The target is UPF0102 protein SAMN02745866_03246, from Gammaproteobacteria.

Target sequence: MIFKARKTTAKRKAGDDAEYAALLHLEKNGLRLLHRNYQCKYGEIDLIMKTANTLVFVEVRLRKSSQFGSAAETVTAQKQQKVILSSQHYLLEKKLPENTAMRFDVVASDGHNLDWIPAAF

Starting antibody Fv, with its heavy chain (HC) and light chain (LC) each numbered sequentially: VH: EVQLVQSGAEVKKPGSSVKVSCKASGGTFSVYGYSWVRQAPGQGLEWMGVIIPIFGTINYAQKFQGRVTITADESTSTAYMELSSLRSEDTAVYYCARKLLMPPFLRYWGQGTLVTVSS VL: NFMLTQPHSVSESPGKTVTISCTRSSGSIGSNAVQWYQQRPGSAPTTVIYENNKRPSGVPDRFSGSIDSSSNSASLTISGLKTEDEADYYCQSLDDSGTVLVFGGGTKLTVL

In silico complex, binder last:
């Protein structure tokens, strides 16, 4: 009937909830949202935030709760490349200055706890 | 105002080494590629290698493999190229250039550093 | 490994149009984007074309680039030639690994 749709909806909701929690946490810590779920031909970026002079590109990772410490581990090299390429596409698309400072953060979530890793890569 | 400022001209003896610096300003140093390109007098452009600090990658042209070392110091936003076992045919202007990763091309160039190898 | 071959020199009068070719010796010219650099005497190169046919800001629209798969070549076309266009021009592409930059031999443009 619609069992496949429910499973997909529950997984999508868990990811959306983790991303929203990360957004709220980052806003509480002084960052301002510019874009959610930015997509381009090179990849995607979960959150694009700003502090004073720096664009902050955020990868949000959803992990099992028993592995929360492991969820704070580094993003794979391939994913890092996609985020970095997409960030440069964002600068070009938005016509931002090429001297704009950039930072790449990770927020790991198990649905209950957040681990924010500034300048993760 | 992106700028790449290179160290001054050098005169070297055959068999020695030279290390050229390239200080970058504007933007986040680590998210770009820093290529080294040389030009012998009256000759064309010759690519030597690249460092991309954020990826931790370094690639050298085969011709220079074993003689060239490219490094970066993020704390000073400076890239370096060291060429060892110098010969007279290494006399050239050495350029650093900042490579955009997307789209990938040499967007900004340093002013060049003349290295003269003579006895 | 492949080579990018350019004519050694070209010349043309002010106001006319010139085309500088860049032929790839093996593999397809379309495999990787082609850039064009201008170098005036005593100066560092500057980019006039990237990604085959795009101009960085500040480059006049009389500079254009193209790819021709049938001749396995790229071309830089400069229309309305001015005396300040007198320079050396280099094409550049990546090798098939995507890591090594390959420059053409360069073309000296003289504006008579």
């Amino acid at each position: 009937m619609i069992f496949k749709a429910r499973k997909t909806t529950a997984k999508r909701k868990a990811g959306d909830d983790a991303e929203y929690a990360a957004l709220l946490h980052l806003e509480k810590n002084g960052l301002r949202l510019l874009h959610r779920n930015y997509q381009c031909k090179y990849g995607e970026i979960d959150l694009i935030m700003k502090t004073a002079n720096t664009l902050v590109f955020v990868e949000v990772r959803l992990r099992k709760s028993s592995q929360f410490g492991s969820a704070a581990e580094t993003v794979t090299a391939q994913k890092q490349q996609k985020v970095i390429l997409s960030s440069q596409h964002y600068l070009l698309e938005k016509k931002l200055p090429e001297n704009t400072a950039m930072r790449f953060d990770v927020v790991a979530s198990d649905g209950h706890n957040l681990d924010w890793i500034p300048a993760a890569f | 105002e992106v700028q790449l400022v290179q160290s001054g001209a050098e005169v070297k003896k055959p068999g020695s080494s030279v290390k050229v610096s390239c200080k970058a300003s504007g933007g986040t140093f680590s998210v770009y590629g820093y290529s080294w390109v040389r030009q012998a007098p009256g000759q064309g452009l010759e690519w030597m290698g690249v460092i991309i600090p954020i990826f931790g990658t370094i690639n050298y042209a085969q011709k220079f493999q074993g003689r060239v070392t490219i490094t970066a110091d993020e704390s000073t936003s400076t890239a370096y190229m060291e060429l060892s076992s110098l010969r007279s045919e290494d006399t050239a202007v050495y350029y650093c250039a900042r490579k955009l990763l997307m789209p990938p091309f040499l967007r900004y160039w340093g002013q060049g550093t003349l290295v003269t190898v003579s006895s | 490994n492949f080579m990018l071959t350019q004519p050694h020199s070209v010349s043309e009068s002010p106001g006319k149009t010139v085309t500088i070719s860049c032929t790839r010796s093996s593999g397809s010219i379309g495999s990787n984007a082609v850039q064009w650099y201008q170098q005036r005497p005593g100066s560092a190169p500057t980019t006039v074309i990237y990604e085959n046919n795009k101009r960085p800001s500040g480059v006049p629209d009389r500079f254009s680039g193209s790819i021709d798969s049938s001749s396995n070549s790229a071309s830089l076309t400069i229309s309305g030639l001015k005396t300040e266009d007198e320079a050396d021009y280099y094409c550049q592409s990546l090798d098939d690994s995507g890591t090594v930059l390959v420059f053409g031999g360069g073309t000296k443009l003289t504006v008579l």

All structures and outcomes here are computed predictions, not measurements, and real binding may differ.

## Variant 1: HC position 30

Mutating S to R at HC position 30, in CDR-H1, gives a far better predicted binder, which becomes the running best. The starting design has no reliable placement on the target, whereas this variant does. Yet HC R30 only grazes target F121, so its contacts do not explain the gain.

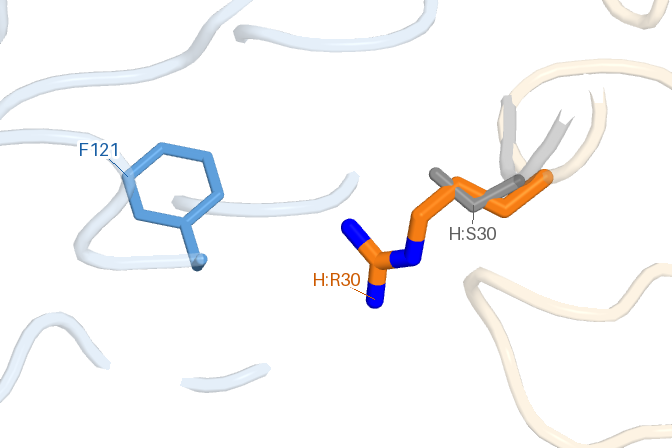
S to R at HC position 30 beside target F121, with the old side chain gray, the new one orange and the target blue. Throughout, dashed lines are the polar contacts of just the one model drawn; some don't hold up in repeat predictions, and the text doesn't count them.

## Variant 2: HC position 31

V to Y at HC position 31 scores far below the running best. HC V31 hydrogen-bonds to target Q88 through its backbone, but with tyrosine no dependable complex emerges. The ring may be too bulky here.

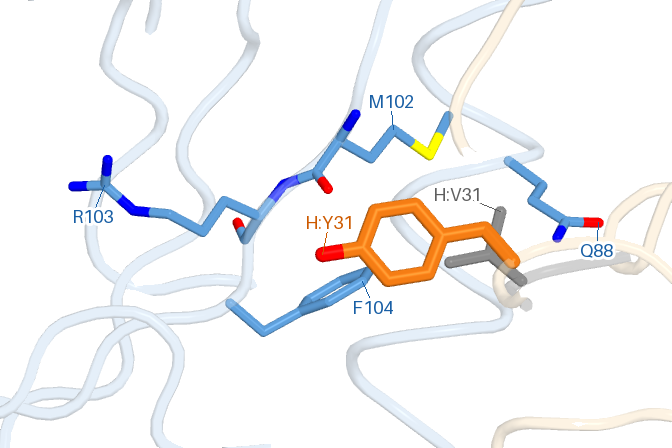
V to Y at HC position 31, overlaid on the earlier pose, with target Q88, M102, R103 and F104.

## Variant 3: HC positions 102, 107 and 108, LC position 57

The HC takes M to S at position 102, R to H at 107 and Y to R at 108, and the LC takes S to L at 57. The calculation strongly disfavors the set.

Beforehand, HC M102 rests against target Y42 and L85, while target E98 has a salt bridge with HC R107, a hydrogen bond with HC Y108 and a faint contact with LC S57. The variant cannot be placed reliably, and no single mutation can be blamed.

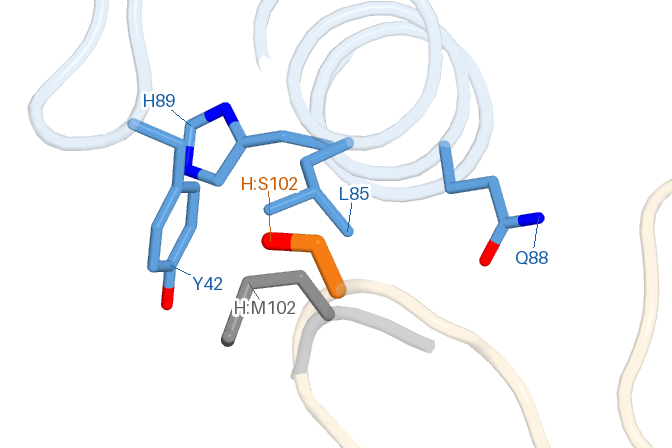
M to S at HC position 102, overlaid on the earlier pose, with target Y42, L85, Q88 and H89.

## Variant 4: HC position 54

I to V at HC position 54, in CDR-H2, leaves predicted binding about the same and is not kept. The shorter side chain still meets target I84 but loses target F104, a contact that appears dispensable.

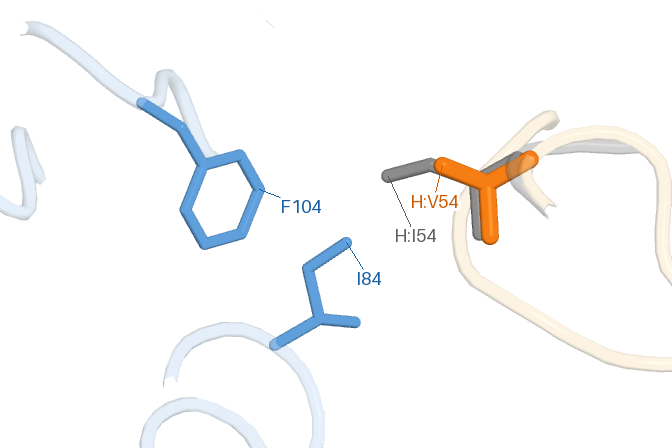
I to V at HC position 54, with target I84 and F104.

## Variant 5: HC positions 27, 30, 54 and 108

Together, the HC mutations G to T at position 27, R to K at 30, I to Q at 54 and Y to N at 108 are predicted to weaken binding. HC T27 loses the backbone hydrogen bond to target N99, and HC N108 scarcely reaches target E98. HC K30 still brushes target F121, and HC Q54 adds a hydrogen bond to target Q80. The losses plausibly outweigh the gains, though no mutation is isolated.

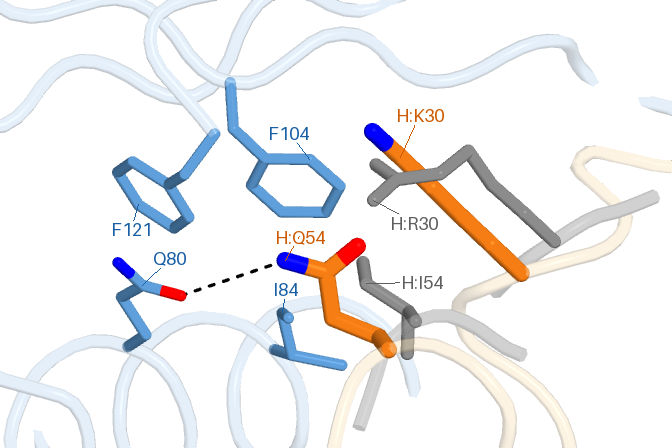
I to Q at HC position 54 and R to K at 30, with target Q80, I84, F104 and F121.

## Variant 6: HC position 55

With F to L at HC position 55, the design scores about level with the running best, which stays. Leucine keeps target Q81 but gives up target I84, so the aromatic ring seems optional.

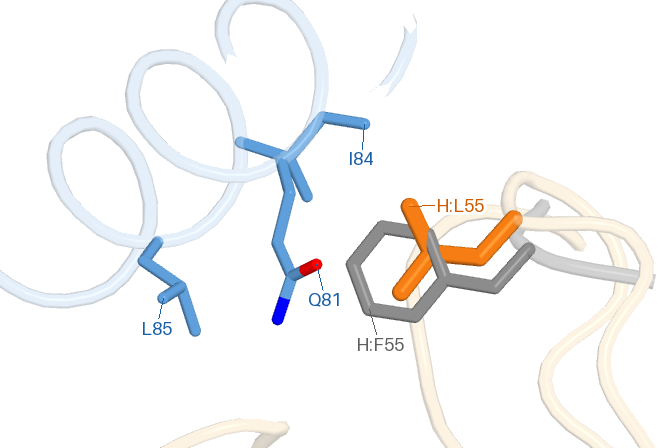
F to L at HC position 55, with target Q81, I84 and L85.

## Variant 7: HC positions 54 and 102

Pairing I to V at HC position 54 with M to V at HC position 102 is favored by the calculation, and both carry forward. In CDR-H3, HC V102 keeps methionine's contacts with target Y42 and L85, adds target Q88 and H89, and makes a backbone hydrogen bond to that same Q88.

Since the mutation at 54 is neutral alone, position 102 is the likelier source of the gain. A compact, branched side chain may let the loop sit closer to the target helix.

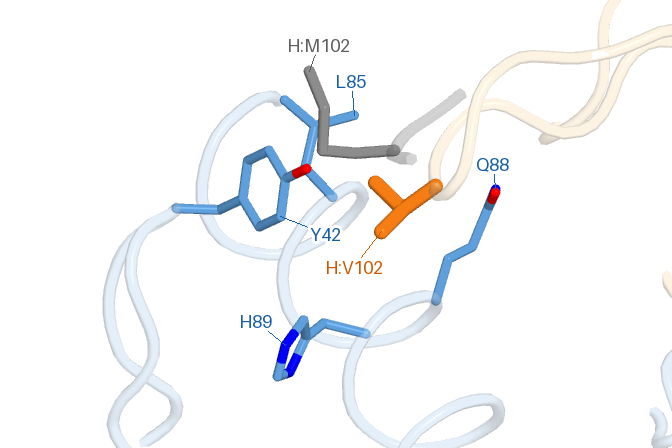
M to V at HC position 102, with target Y42, L85, Q88 and H89.

## Variant 8: HC positions 30 and 100

R to S at HC position 30 plus L to M at HC position 100 makes a poorer predicted binder. Serine loses the light touch on target F121. HC M100 meets target L92 instead of E98, while HC P103 loses that leucine. The first variant suggests that giving up arginine is at least part of the cost.

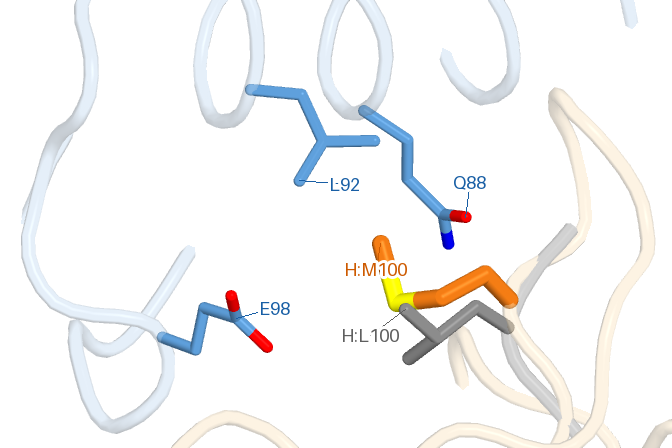
L to M at HC position 100, with target Q88, L92 and E98.

## Variant 9: HC position 27

G to S at HC position 27 scores below the running best. Serine hydrogen-bonds to the backbone of target N99 and A101, but glycine's backbone-to-backbone bond with N99 disappears. Threonine also lacks that bond, so this close approach may depend on glycine's small size and flexibility.

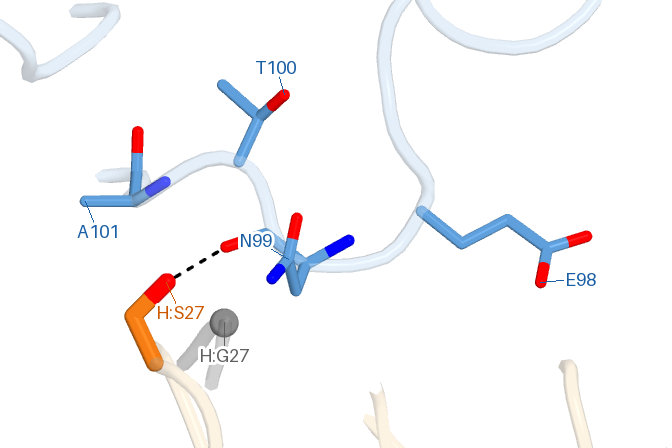
G to S at HC position 27, with target E98, N99, T100 and A101.

## Variant 10: HC positions 31, 99 and 106, LC position 99

This variant combines V to I at position 31, K to Q at 99 and L to R at 106 in the HC with T to Y at LC position 99. The combination is predicted to strengthen binding and becomes the running best.

HC I31 retains valine's contacts with target Q88 and F104 and also reaches the hydrophobic target residues I84 and M102. HC R106 forms a salt bridge with target E98, where leucine has no lasting contact. Neither position 99 steadily touches the target. Better packing and charge pairing are plausible causes, but their shares are unknown.

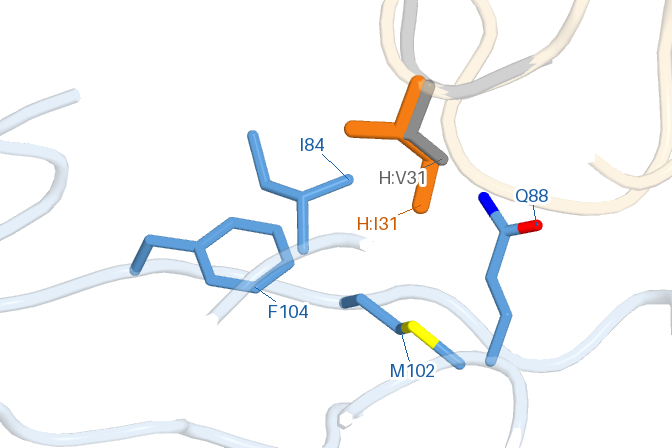
V to I at HC position 31, with target I84, Q88, M102 and F104.

## Variant 11: HC positions 27 and 55

G to D at HC position 27 with F to Y at HC position 55 is disfavored by the calculation. Once again, replacing glycine removes the backbone bond to target N99. HC Y55 also loses target I84, but leucine does so harmlessly, which points toward position 27.

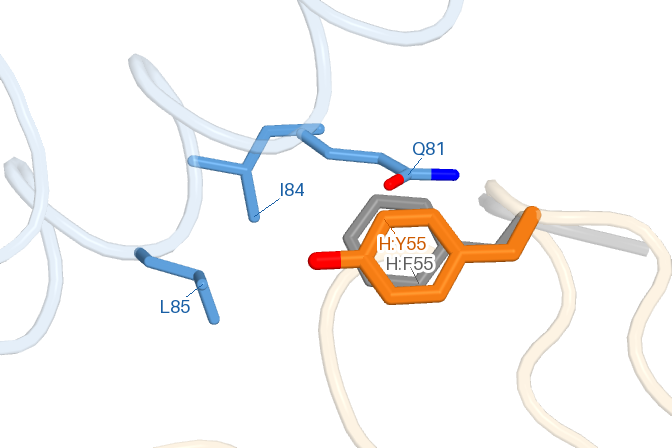
F to Y at HC position 55, with target Q81, I84 and L85.

## Variant 12: HC position 101

Changing L to S at HC position 101 yields a poorer predicted binder. The backbone hydrogen bond to target Q88 survives, but packing against target L85 and Q88 is gone. A small polar side chain apparently cannot replace leucine's nonpolar surface on this helix.

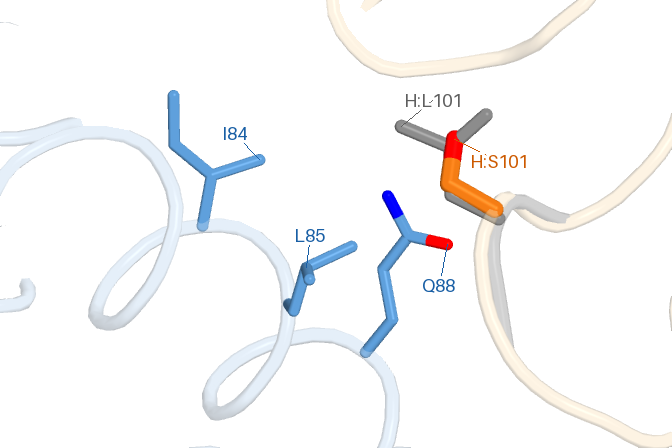
L to S at HC position 101, with target I84, L85 and Q88.

## Variant 13: HC positions 54 and 106

Two HC reversions, V to I at position 54 and R to L at 106, score below the running best. Either residue at HC position 54 touches target I84, but HC L106 lets go of target E98. Although HC R107 takes over the salt bridge, HC I31 loses target I84 and F104. Given the earlier tie at 54, losing arginine is the more probable cause.

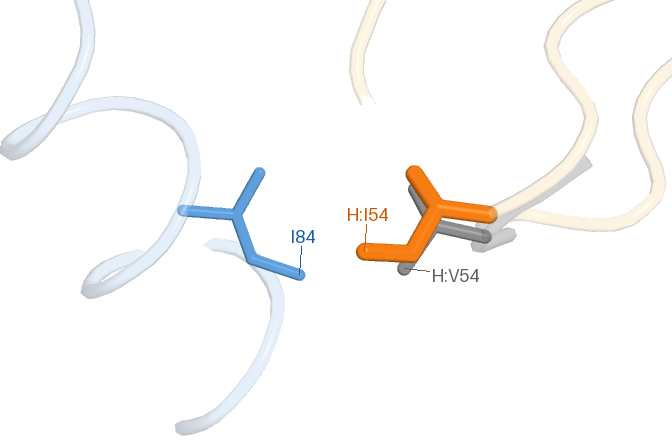
V to I at HC position 54, with target I84.

## Variant 14: HC positions 55 and 108

F to L at HC position 55 and Y to M at HC position 108 are together predicted to weaken binding sharply. HC L55 again loses target I84, and HC M108 keeps neither tyrosine's hydrogen bond nor its packing with target E98. Leucine is tolerated in an earlier design, so suspicion falls on position 108.

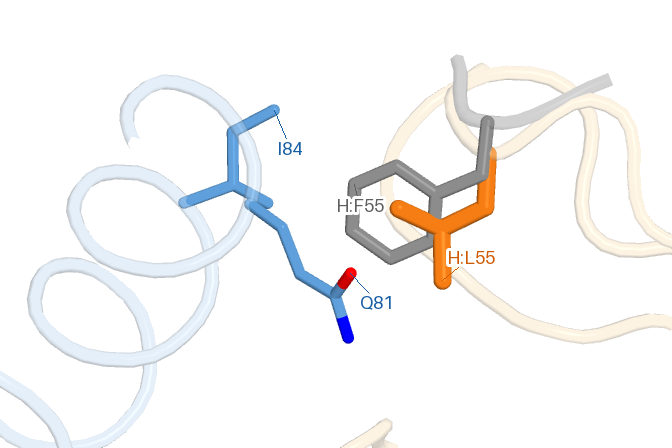
F to L at HC position 55, with target Q81 and I84.

## Variant 15: HC position 108

Y to H at HC position 108 roughly ties with the running best and is not adopted. Histidine loses the packing on target E98 but preserves the hydrogen bond, and HC R98 gains a salt bridge to the same glutamate. A ring that donates a hydrogen bond may be what suits this position.

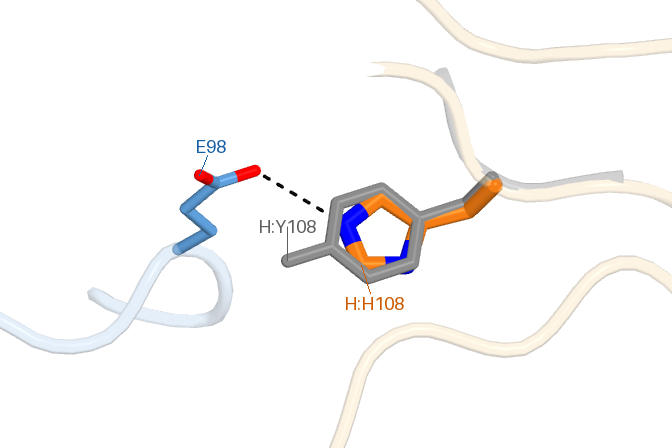
Y to H at HC position 108, with target E98.

## Variant 16: HC positions 33, 106 and 107, LC position 96

The HC takes G to A at position 33 and R to L at both 106 and 107, alongside D to N at LC position 96. The result is a far poorer predicted binder. Of these residues, only HC R106 steadily contacts the target, and its salt bridge to target E98 vanishes. Removing HC R107 too may eliminate the backup seen in variant 13, though the other mutations could contribute.

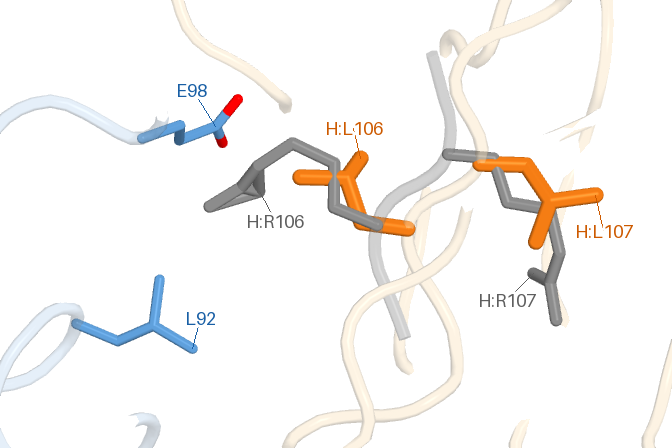
R to L at HC positions 106 and 107, with target L92 and E98.

## Variant 17: HC positions 26 and 100

G to D at HC position 26 with L to W at HC position 100 scores far below the running best. HC D26 turns a glancing contact with target N99 into packing. HC W100 keeps target L92 and adds target Q88, L91 and E98, while HC R106 stops packing against that glutamate.

The mostly richer contacts do not explain the drop. Tryptophan may crowd the site, or aspartate may be repelled by target E98.

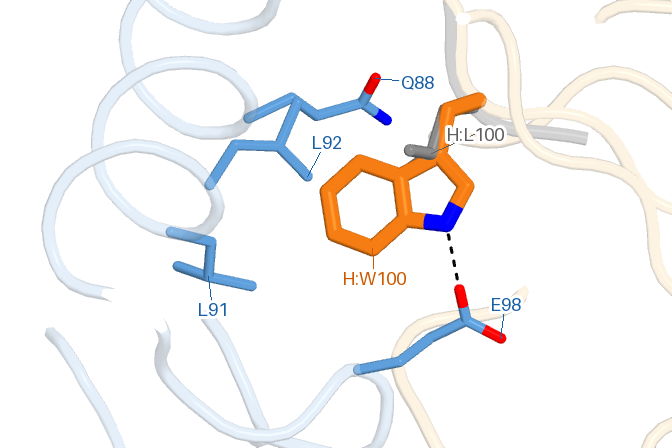
L to W at HC position 100, with target Q88, L91, L92 and E98.

## What this target wants

The best design overall is variant 10, a far better predicted binder than the start. It carries HC R30, I31, V54, Q99, V102 and R106, plus LC Y99.

Final sequence: VH: EVQLVQSGAEVKKPGSSVKVSCKASGGTFRIYGYSWVRQAPGQGLEWMGVIIPVFGTINYAQKFQGRVTITADESTSTAYMELSSLRSEDTAVYYCARQLLVPPFRRYWGQGTLVTVSS VL: NFMLTQPHSVSESPGKTVTISCTRSSGSIGSNAVQWYQQRPGSAPTTVIYENNKRPSGVPDRFSGSIDSSSNSASLTISGLKTEDEADYYCQSLDDSGYVLVFGGGTKLTVL

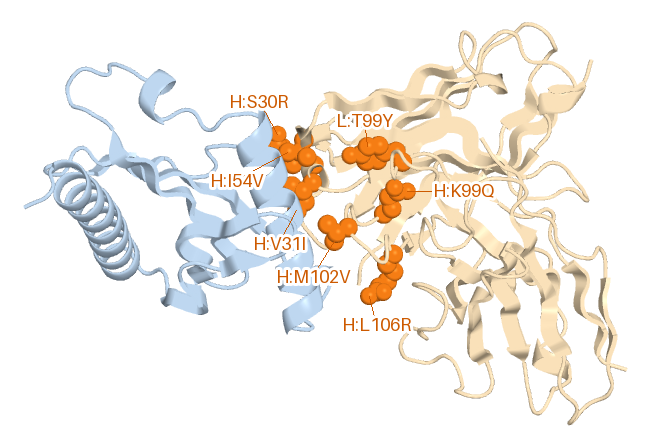
The final complex, with the target pale blue, the binder pale orange and side chains that differ from the start as orange spheres.

The predictions favor an interface carried by the HC, with moderately sized hydrophobic side chains along the target helix from Q81 to L92. HC I31, L100, L101 and V102 supply these, while HC position 54 accepts I or V and 55 accepts F or L.

At the target loop holding E98 and N99, the predictions favor charge pairing and hydrogen bonds: arginine at HC position 106, tyrosine or histidine at 108, and glycine at 27 for backbone pairing. HC R30 is also favored, despite its slight contact.

The HC choices to avoid are tyrosine at 31, serine at 101 and replacing G27. Combined mutations also caution against removing the arginines at 106 and 107, losing the hydrogen bond at 108, or pairing D26 with W100. Extra contacts alone do not make a better predicted binder.